# Editing a nanobody against a zinc-binding CMP/dCMP deaminase

The target was a zinc-binding CMP/dCMP deaminase, possibly just one domain of it, and the binder was a 113-residue nanobody. All structures and binding effects described here were computed, not observed.

Target sequence: METDTGFKAALEEAQKGSDEGGVPIGAALVAADGKVLGRGHNMRIQKSSATLHAEISALENAGRLSAASYRGATMYTTLSPCDMCTGACIMYKIKRVVIGMILPAFSLLPC

Starting nanobody: QVQLQESGGGLVQPGGSLRLSCAASGTTLFTYGNGWYRQAPGKERELVASIWIYGITLYAESVEGRFTISRDNVKNTLYLQMNSLKPEDTAMYYCRDLIYNSWGQGTQVTVSS

Folding the sequences together gives this model.
């Protein structure tokens, strides 16, 4: 059930991003005990930012947490992370990433 | 590109039920995320319900427990089952495909005595 809660949070963010007129991609960082540490969505359109992807938004919205807080955490994302977002997860030592869909969805989205 | 057509709206008494349908054509893509939205006169368009990958659904608080969104990928059709309708549900209802950002023309739902 941990997967359902974190993944639902990521989907809620994807919905929010879409309703703001942005790219419908969301993410949520969930602690080992199931608590949502941070969540966010792609802000490319909203903030004119090529790098503020859903995963990056979730990490920033979690704030500055102790290293122990990230231990055993899971990053939920509605679409597979790019190399930048994967690198961010590595830097934070987040070893588990749950991905909703793996496809070239960006080729179908208006940019 | 996806073309969307809603149907199933109408006039109904409070407490009644309606089932809205949204037929998609062009390409077959109700896989990532689809939603129903509504707009009452003088109000902003609001999300009613959405259905995402793996059949995961999201509902506005005002309709949770009364409305059910579903999707038939064989028929390429999105549905909204609306039960226990209230006058506050009166609105033009639109379907939307989130990946193509496509909208239908809308179907009117009117709930009155």
């Amino acid at each position: 059930m941990e997967t359902d809660t974190g993944f639902k949070a990521a989907l809620e963010e994807a919905q929010k991003g879409s309703d703001e007129g942005g790219v419908p991609i969301g993410a949520a960082l969930v602690a080992a005990d199931g608590k949502v540490l941070g969540r966010g969505h792609n802000m490319r359109i909203q903030k004119s930012s090529a790098t503020l992807h859903a995963e990056i938004s979730a990490l920033e919205n979690a704030g500055r947490l102790s290293a122990a807080s990230y231990r055993g955490a899971t990053m939920y994302t509605t679409l597979s992370p790019c190399d930048m977002c994967t690198g961010a997860c590595i830097m934070y030592k987040i070893k588990r990433v749950v991905i909703g869909m793996i496809l070239p969805a960006f080729s179908l989205l208006p940019c | 590109q996806v073309q969307l057509q809603e149907s199933g709206g109408g006039l109904v008494q409070p407490g009644g039920s309606l089932r809205l349908s949204c037929a998609a054509s062009g390409t077959t893509l109700f896989t990532y995320g689809n939603g129903w939205y509504r707009q009452a006169p003088g109000k902003e368009r609001e999300l009613v319900a959405s259905i995402w990958i793996y059949g995961i659904t999201l509902y506005a608080e005002s309709v949770e427990g009364r409305f059910t969104i579903s999707r038939d990928n064989v028929k390429n059709t999105l549905y909204l089952q609306m039960n226990s309708l209230k006058p506050e549900d009166t609105a033009m209802y639109y379907c939307r495909d989130l990946i193509y950002n496509s909208w239908g023309q809308g179907t009117q739902v009117t709930v009155s005595s």

Numbering runs sequentially along each chain, without an antibody scheme. The starting nanobody laid its CDR2 loop along the target helix running through Phe7, Leu11 and Gln15, while its framework residues Tyr37 and Leu47 also met Gln15. From CDR1, Tyr32 reached the target's loops around Pro24 and Thr78. From CDR3, Arg96 and Ile99 met the target's Ser18 and Leu109, respectively.

Each round edited the baseline, meaning the best design so far. Edited residues always belong to the nanobody.

## Round 1

Leucine 58, a CDR2 residue resting against the target's Glu12 and Gln15, was changed to tyrosine. The variant was expected to be a weaker binder. It could not be placed reliably on the target, perhaps because the ring was too bulky beside the helix.

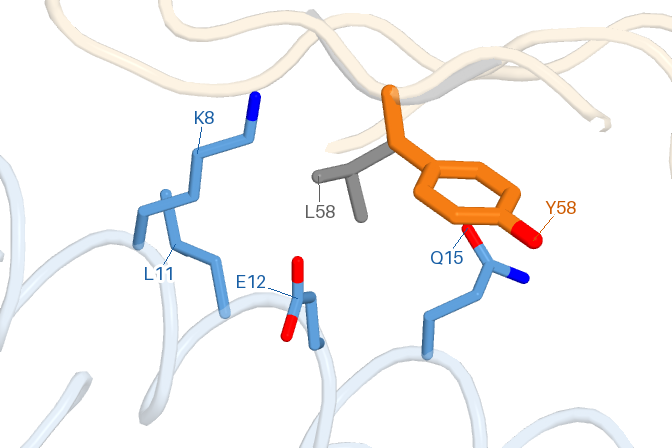
Leucine 58 to tyrosine, overlaid on the baseline pose near target Glu12 and Gln15, with the old side chain gray, the new one orange and target residues blue. In every panel, a dashed line is a polar contact in that particular model; the text counts only contacts that most of the models share.

## Round 2

This round paired tyrosine 32 to valine with tryptophan 52 to asparagine. Tyr32 had hydrogen-bonded to the target's Thr78 and Pro24 backbone, also touching Leu79 and Met101; Trp52 had covered the target's Leu11, Ala14 and Gln15. A weaker binder was predicted, with no dependable pose. Losing large aromatic surfaces probably hurt, but the edits' effects could not be separated.

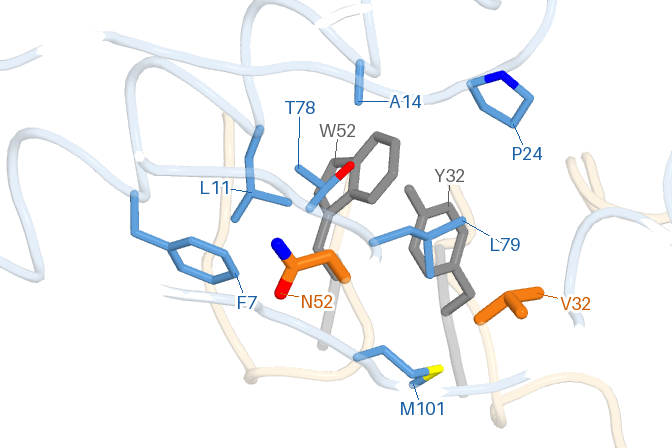
Tyrosine 32 to valine and tryptophan 52 to asparagine, overlaid on the baseline pose near target Leu11, Pro24 and Thr78.

## Round 3

Tyrosine 32 went to phenylalanine, keeping the ring but removing the hydroxyl suited to bonding with the target's Pro24 and Thr78. Predicted binding weakened, and the placement became uncertain. The ring alone was apparently not enough.

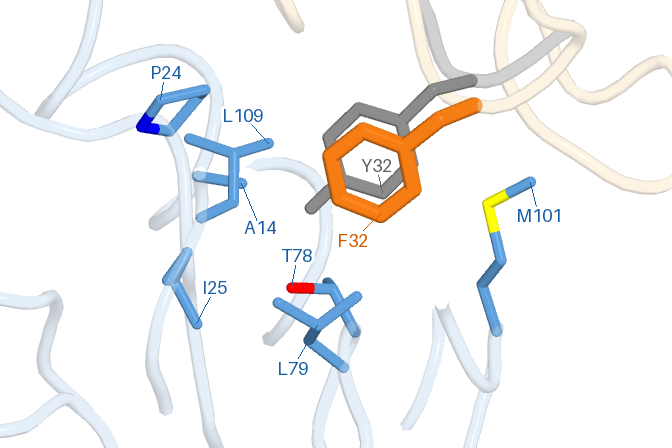
Tyrosine 32 to phenylalanine, with target Pro24, Thr78 and Leu79.

## Round 4

Tyrosine 32 to arginine, beside the target's Pro24 and Thr78, came with arginine 96 to lysine, which altered the hydrogen-bond partner of the target's Ser18. The pair was expected to make a weaker binder. No trustworthy pose emerged, and either edit could have contributed.

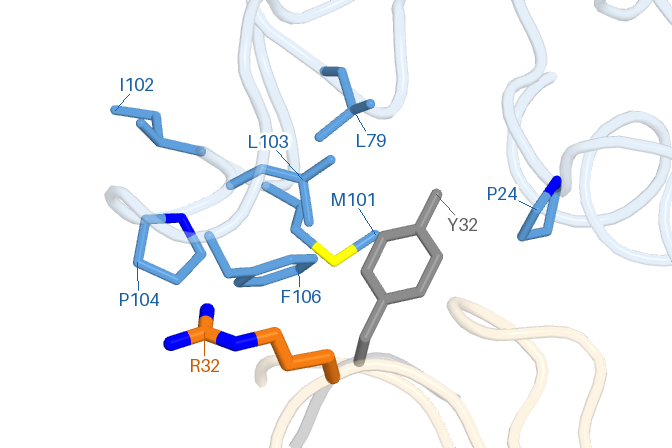
Tyrosine 32 to arginine, with target Pro24, Leu79 and Met101.

## Round 5

Tyrosine 32, nestled against the target's Pro24, Leu79 and Met101, was changed to lysine. The prediction was a weaker binder with an unsettled position. Lysine can donate hydrogen bonds, but a flexible, charged chain probably suited these greasy neighbours poorly.

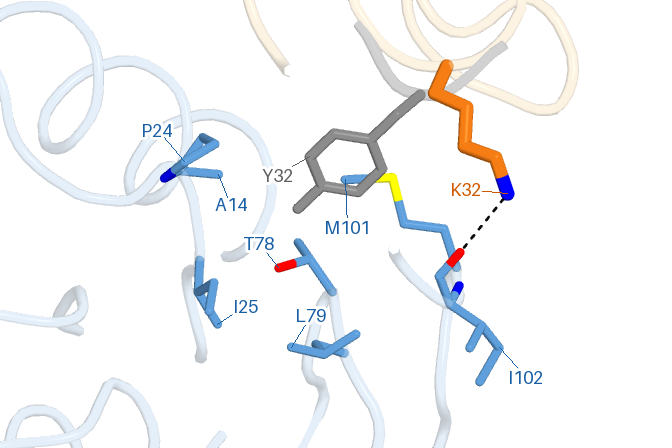
Tyrosine 32 to lysine, with target Pro24, Leu79 and Met101.

## Round 6

In CDR2, isoleucine 53 to methionine altered a residue lying against the target's Phe7, Gly100 and Met101. This design was expected to be a much stronger binder and became the baseline. Met53 kept Phe7 and Gly100 and traded Met101 for the target's Leu11. Its longer, unbranched chain may have fitted this hydrophobic patch more comfortably.

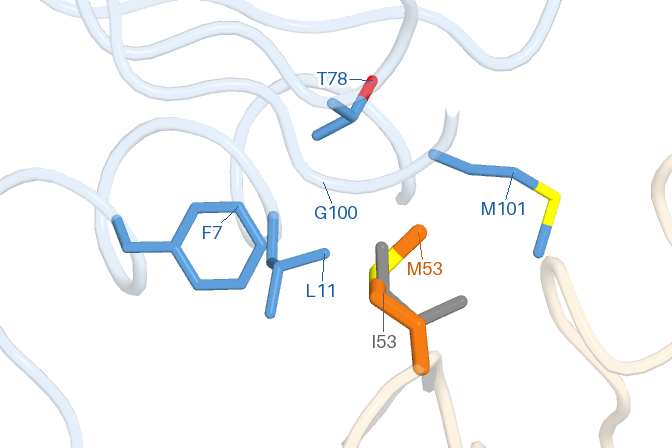
Isoleucine 53 to methionine, with target Phe7, Leu11 and Gly100.

## Round 7

Tyrosine 32, still bonded to the target's Pro24 and Thr78, was changed to leucine. A much weaker binder was expected, and the complex was poorly defined. Leucine offered hydrophobic bulk but could not replace those hydrogen bonds, a likely cost.

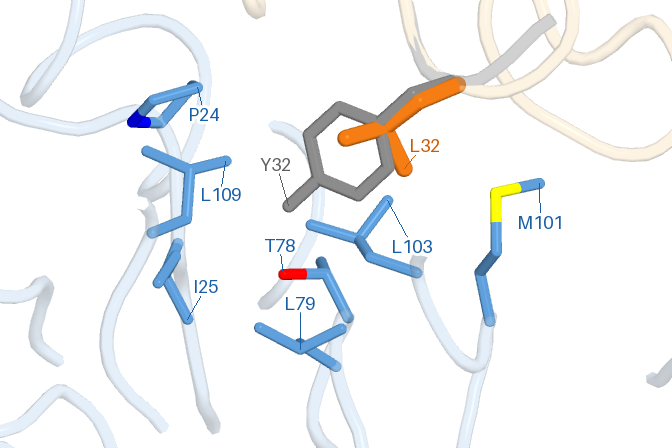
Tyrosine 32 to leucine, with target Pro24, Thr78 and Leu79.

## Round 8

Tyrosine 54 to proline replaced a CDR2 residue that touched the target's Met1, Phe7 and Gly100 and hydrogen-bonded to the Gly100 backbone. Predicted binding was far weaker, with no reliable placement. Proline has no hydrogen-bond donor and restricts the backbone, so it may have both lost contacts and distorted the loop.

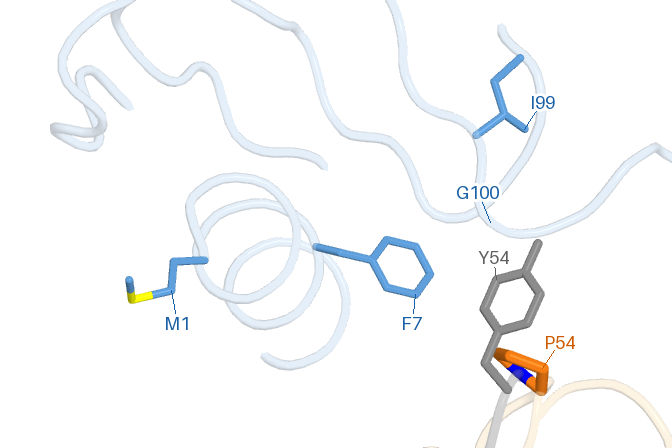
Tyrosine 54 to proline, with target Met1, Phe7 and Gly100.

## Round 9

Threonine 57 to proline was combined with isoleucine 99 to tyrosine. Thr57 had only grazed the target's Lys8, while Ile99 had leaned on its Leu109. Together they were expected to give a much stronger binder, and both were carried forward.

Pro57 made no lasting target contact. Tyr99 kept Leu109, reached the target's Leu103 and hydrogen-bonded to its Ser107. That wider coverage was a plausible reason, but proline might also have steadied CDR2, and neither edit was tested alone.

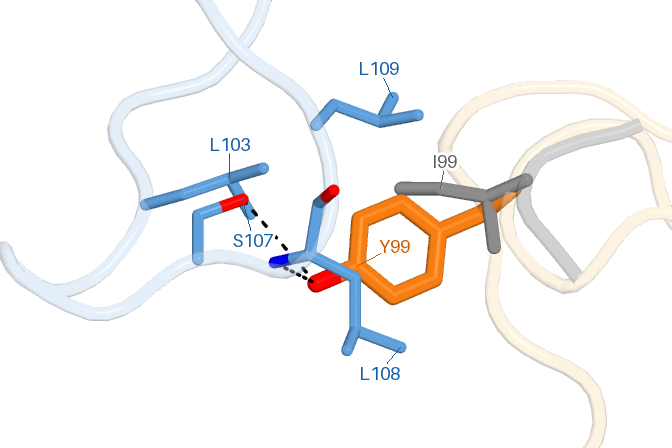
Isoleucine 99 to tyrosine, with target Leu103, Ser107 and Leu109.

## Round 10

Tyrosine 32 to serine put a short side chain where the ring had met the target's Pro24, Thr78, Leu79 and Met101. The result was expected to be a far weaker binder, and its pose was doubtful. Serine kept a hydroxyl but probably held it too far from the old partners.

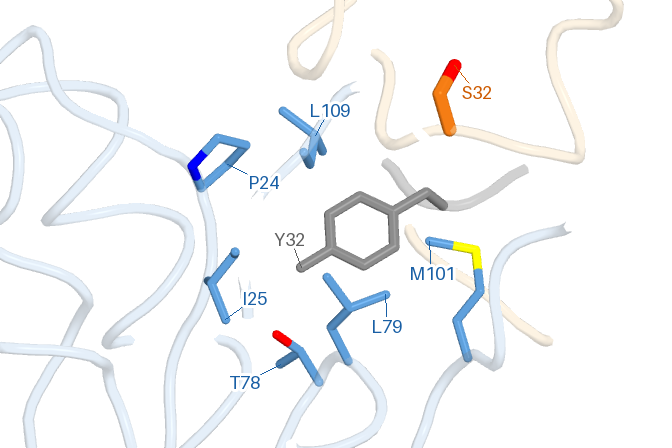
Tyrosine 32 to serine, with target Pro24, Thr78 and Met101.

## Round 11

Leucine 58 to tyrosine was tried on the updated baseline, where the leucine touched the target's Leu11, Glu12 and Gln15. This time a much weaker binder was predicted. Placement was again uncertain, suggesting that the intervening edits had not made the ring easier to accommodate.

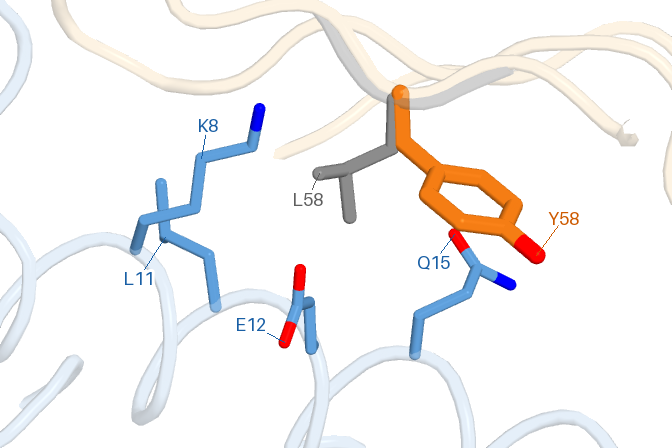
Leucine 58 to tyrosine, overlaid on the baseline pose near target Leu11, Glu12 and Gln15.

## Round 12

Tyrosine 32 to arginine was now made alone, at the site framed by the target's Pro24, Thr78, Leu79 and Met101. It was expected to bind much more weakly and had no credible pose. As with lysine, charge and shape probably mismatched the site.

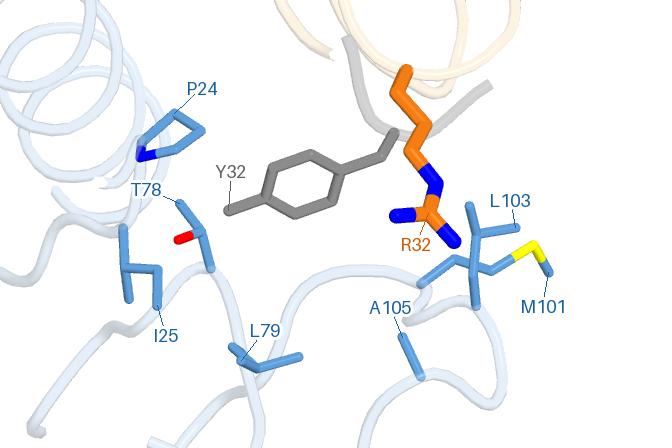
Tyrosine 32 to arginine, with target Pro24, Thr78 and Leu79.

## Round 13

The edits were serine 50 to asparagine and isoleucine 56 to asparagine, both in CDR2. Ser50 had hydrogen-bonded to the target's Gln15, and Ile56 had covered its Phe7 and Leu11. A far weaker binder was expected, with its position unresolved. A polar amide against that hydrophobic patch was a plausible cause, though the pairing left the blame uncertain.

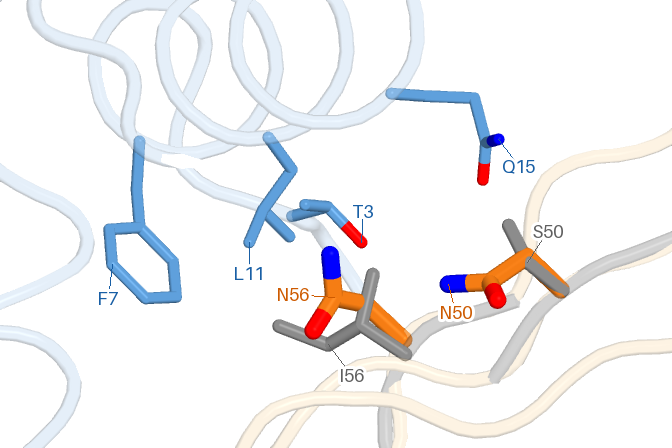
Isoleucine 56 to asparagine and serine 50 to asparagine, overlaid on the baseline pose near target Phe7, Leu11 and Gln15.

## Round 14

Tyrosine 32, the hydrogen-bond partner of the target's Pro24 and Thr78, was changed to threonine. The variant was predicted to be a much weaker binder. Thr32 touched only the target's Met101, while the nanobody's Trp52 picked up Pro24. Like serine, threonine seemed too short to deliver its hydroxyl.

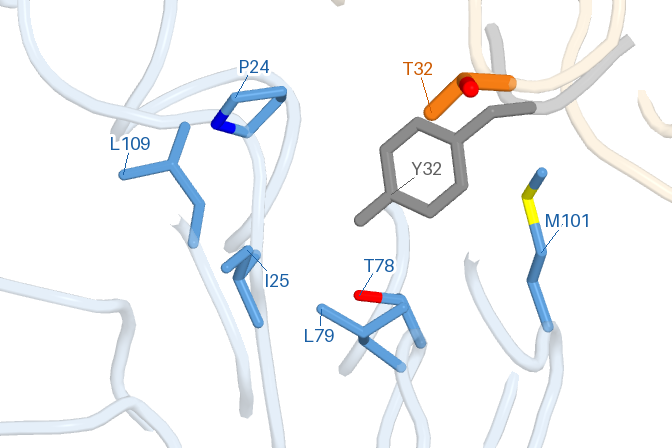
Tyrosine 32 to threonine, with target Pro24, Thr78 and Met101.

## Round 15

Phenylalanine 30, a CDR1 residue resting on the target's Met101, was changed to histidine. This design was expected to be a stronger binder and became the baseline. His30 only brushed the target's Met101 and Leu103, while the nanobody's Tyr99 gained packing against the target's Ser107. These small shifts did not clearly explain the gain.

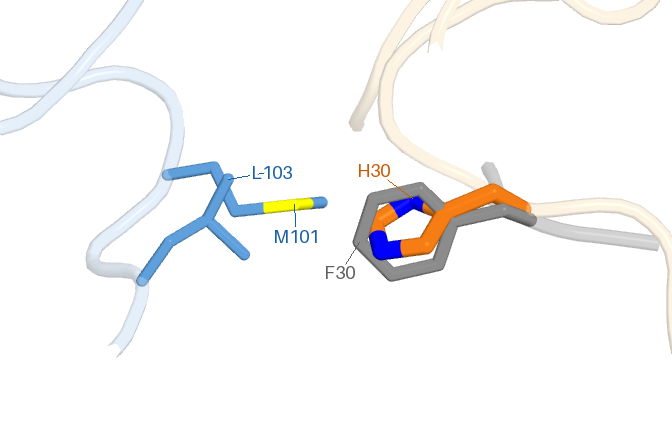
Phenylalanine 30 to histidine, with target Met101 and Leu103.

## Round 16

Tyrosine 99 to asparagine replaced a ring that lay across the target's Leu103, Ser107, Leu108 and Leu109 and now hydrogen-bonded to the Leu108 backbone. The expectation was a much weaker binder. Asn99 made only glancing contact with Ser107 and Leu108, suggesting that this leucine-rich loop needed a large, mostly hydrophobic partner.

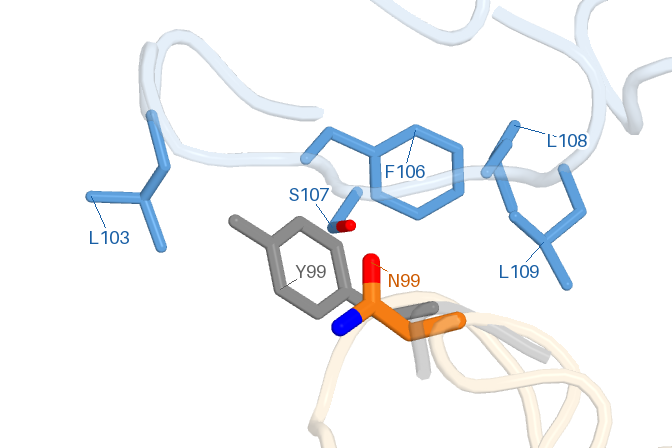
Tyrosine 99 to asparagine, with target Leu103, Ser107, Leu108 and Leu109.

## Round 17

Serine 50 to asparagine was made alone, at the residue bonded to the target's Gln15. A weaker binder was predicted. Asn50 kept that bond, but its neighbours shifted. The nanobody's Trp52 gained a bond to Gln15 as Tyr37 lost one, its Leu47 reached the target's Asp19, and its Leu58 left the target's Lys8. The larger side chain may have disturbed a snug network. The greater drop in round 13 hinted that the Ile56 edit had added harm.

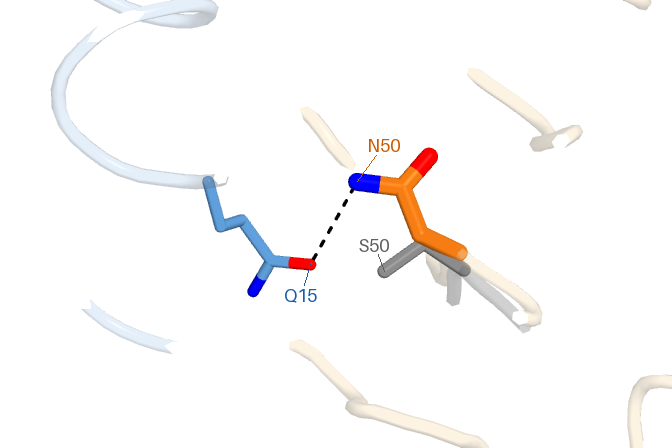
Serine 50 to asparagine, with target Gln15.

## Round 18

Leucine 58, spanning the target's Lys8, Leu11, Glu12 and Gln15, was changed to threonine. This variant was expected to be a far weaker binder and could not be positioned reliably. With tyrosine also disfavored, the site seemed to prefer leucine's intermediate size and nonpolar surface.

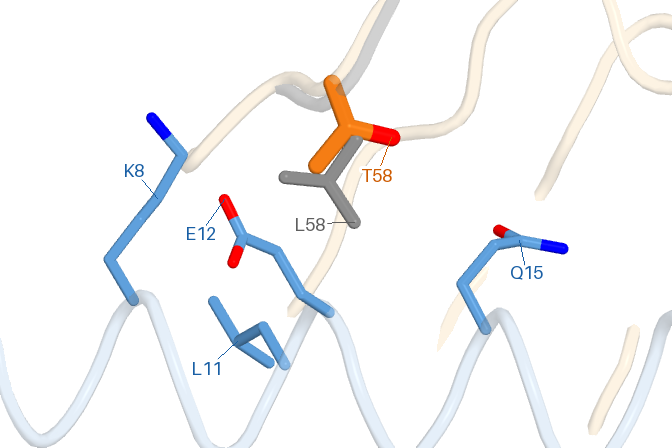
Leucine 58 to threonine, overlaid on the baseline pose near target Lys8, Leu11, Glu12 and Gln15.

## The final design

The best design came from round 15 and carried phenylalanine 30 to histidine, isoleucine 53 to methionine, threonine 57 to proline and isoleucine 99 to tyrosine. It was expected to be a much stronger binder than the start, with a confidently modelled interface.

Final nanobody: QVQLQESGGGLVQPGGSLRLSCAASGTTLHTYGNGWYRQAPGKERELVASIWMYGIPLYAESVEGRFTISRDNVKNTLYLQMNSLKPEDTAMYYCRDLYYNSWGQGTQVTVSS

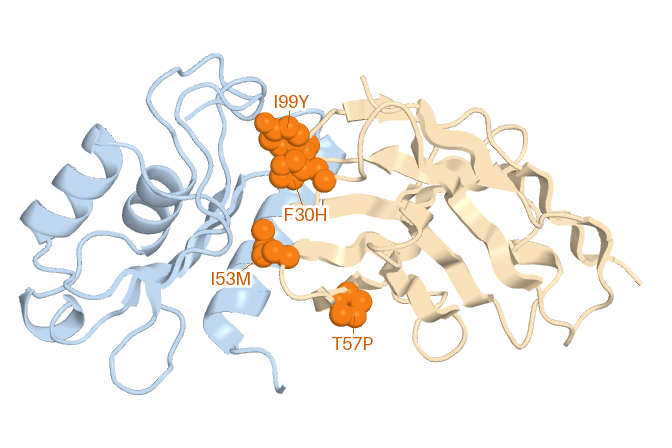
The final complex, with the target pale blue, the nanobody pale orange and side chains that differ from the start as orange spheres.

## What this target wants from a binder

The predictions favored tyrosine at nanobody position 32 over every replacement tried, probably because it combined a ring against the target's Pro24, Leu79 and Met101 with a hydroxyl able to reach Thr78 and the Pro24 backbone.

Along the target's helix and neighbouring Gly100, they favored broad hydrophobic cover from the nanobody's Trp52, Met53, Tyr54, Ile56 and Leu58, although positions 52 and 56 were edited only in pairs. Small Ser50 suited the network around the target's Gln15, and Arg96 supplied a bond to its Ser18. The target's leucine-rich loop, from Leu103 to Leu109, suited a large ring at nanobody position 99. His30 was favored for unclear reasons, while Pro57's own contribution remained unknown.

The predictions argued against charged, short or hydroxyl-free residues at position 32, proline at 54, tyrosine or threonine at 58, and asparagine at 50 or 99.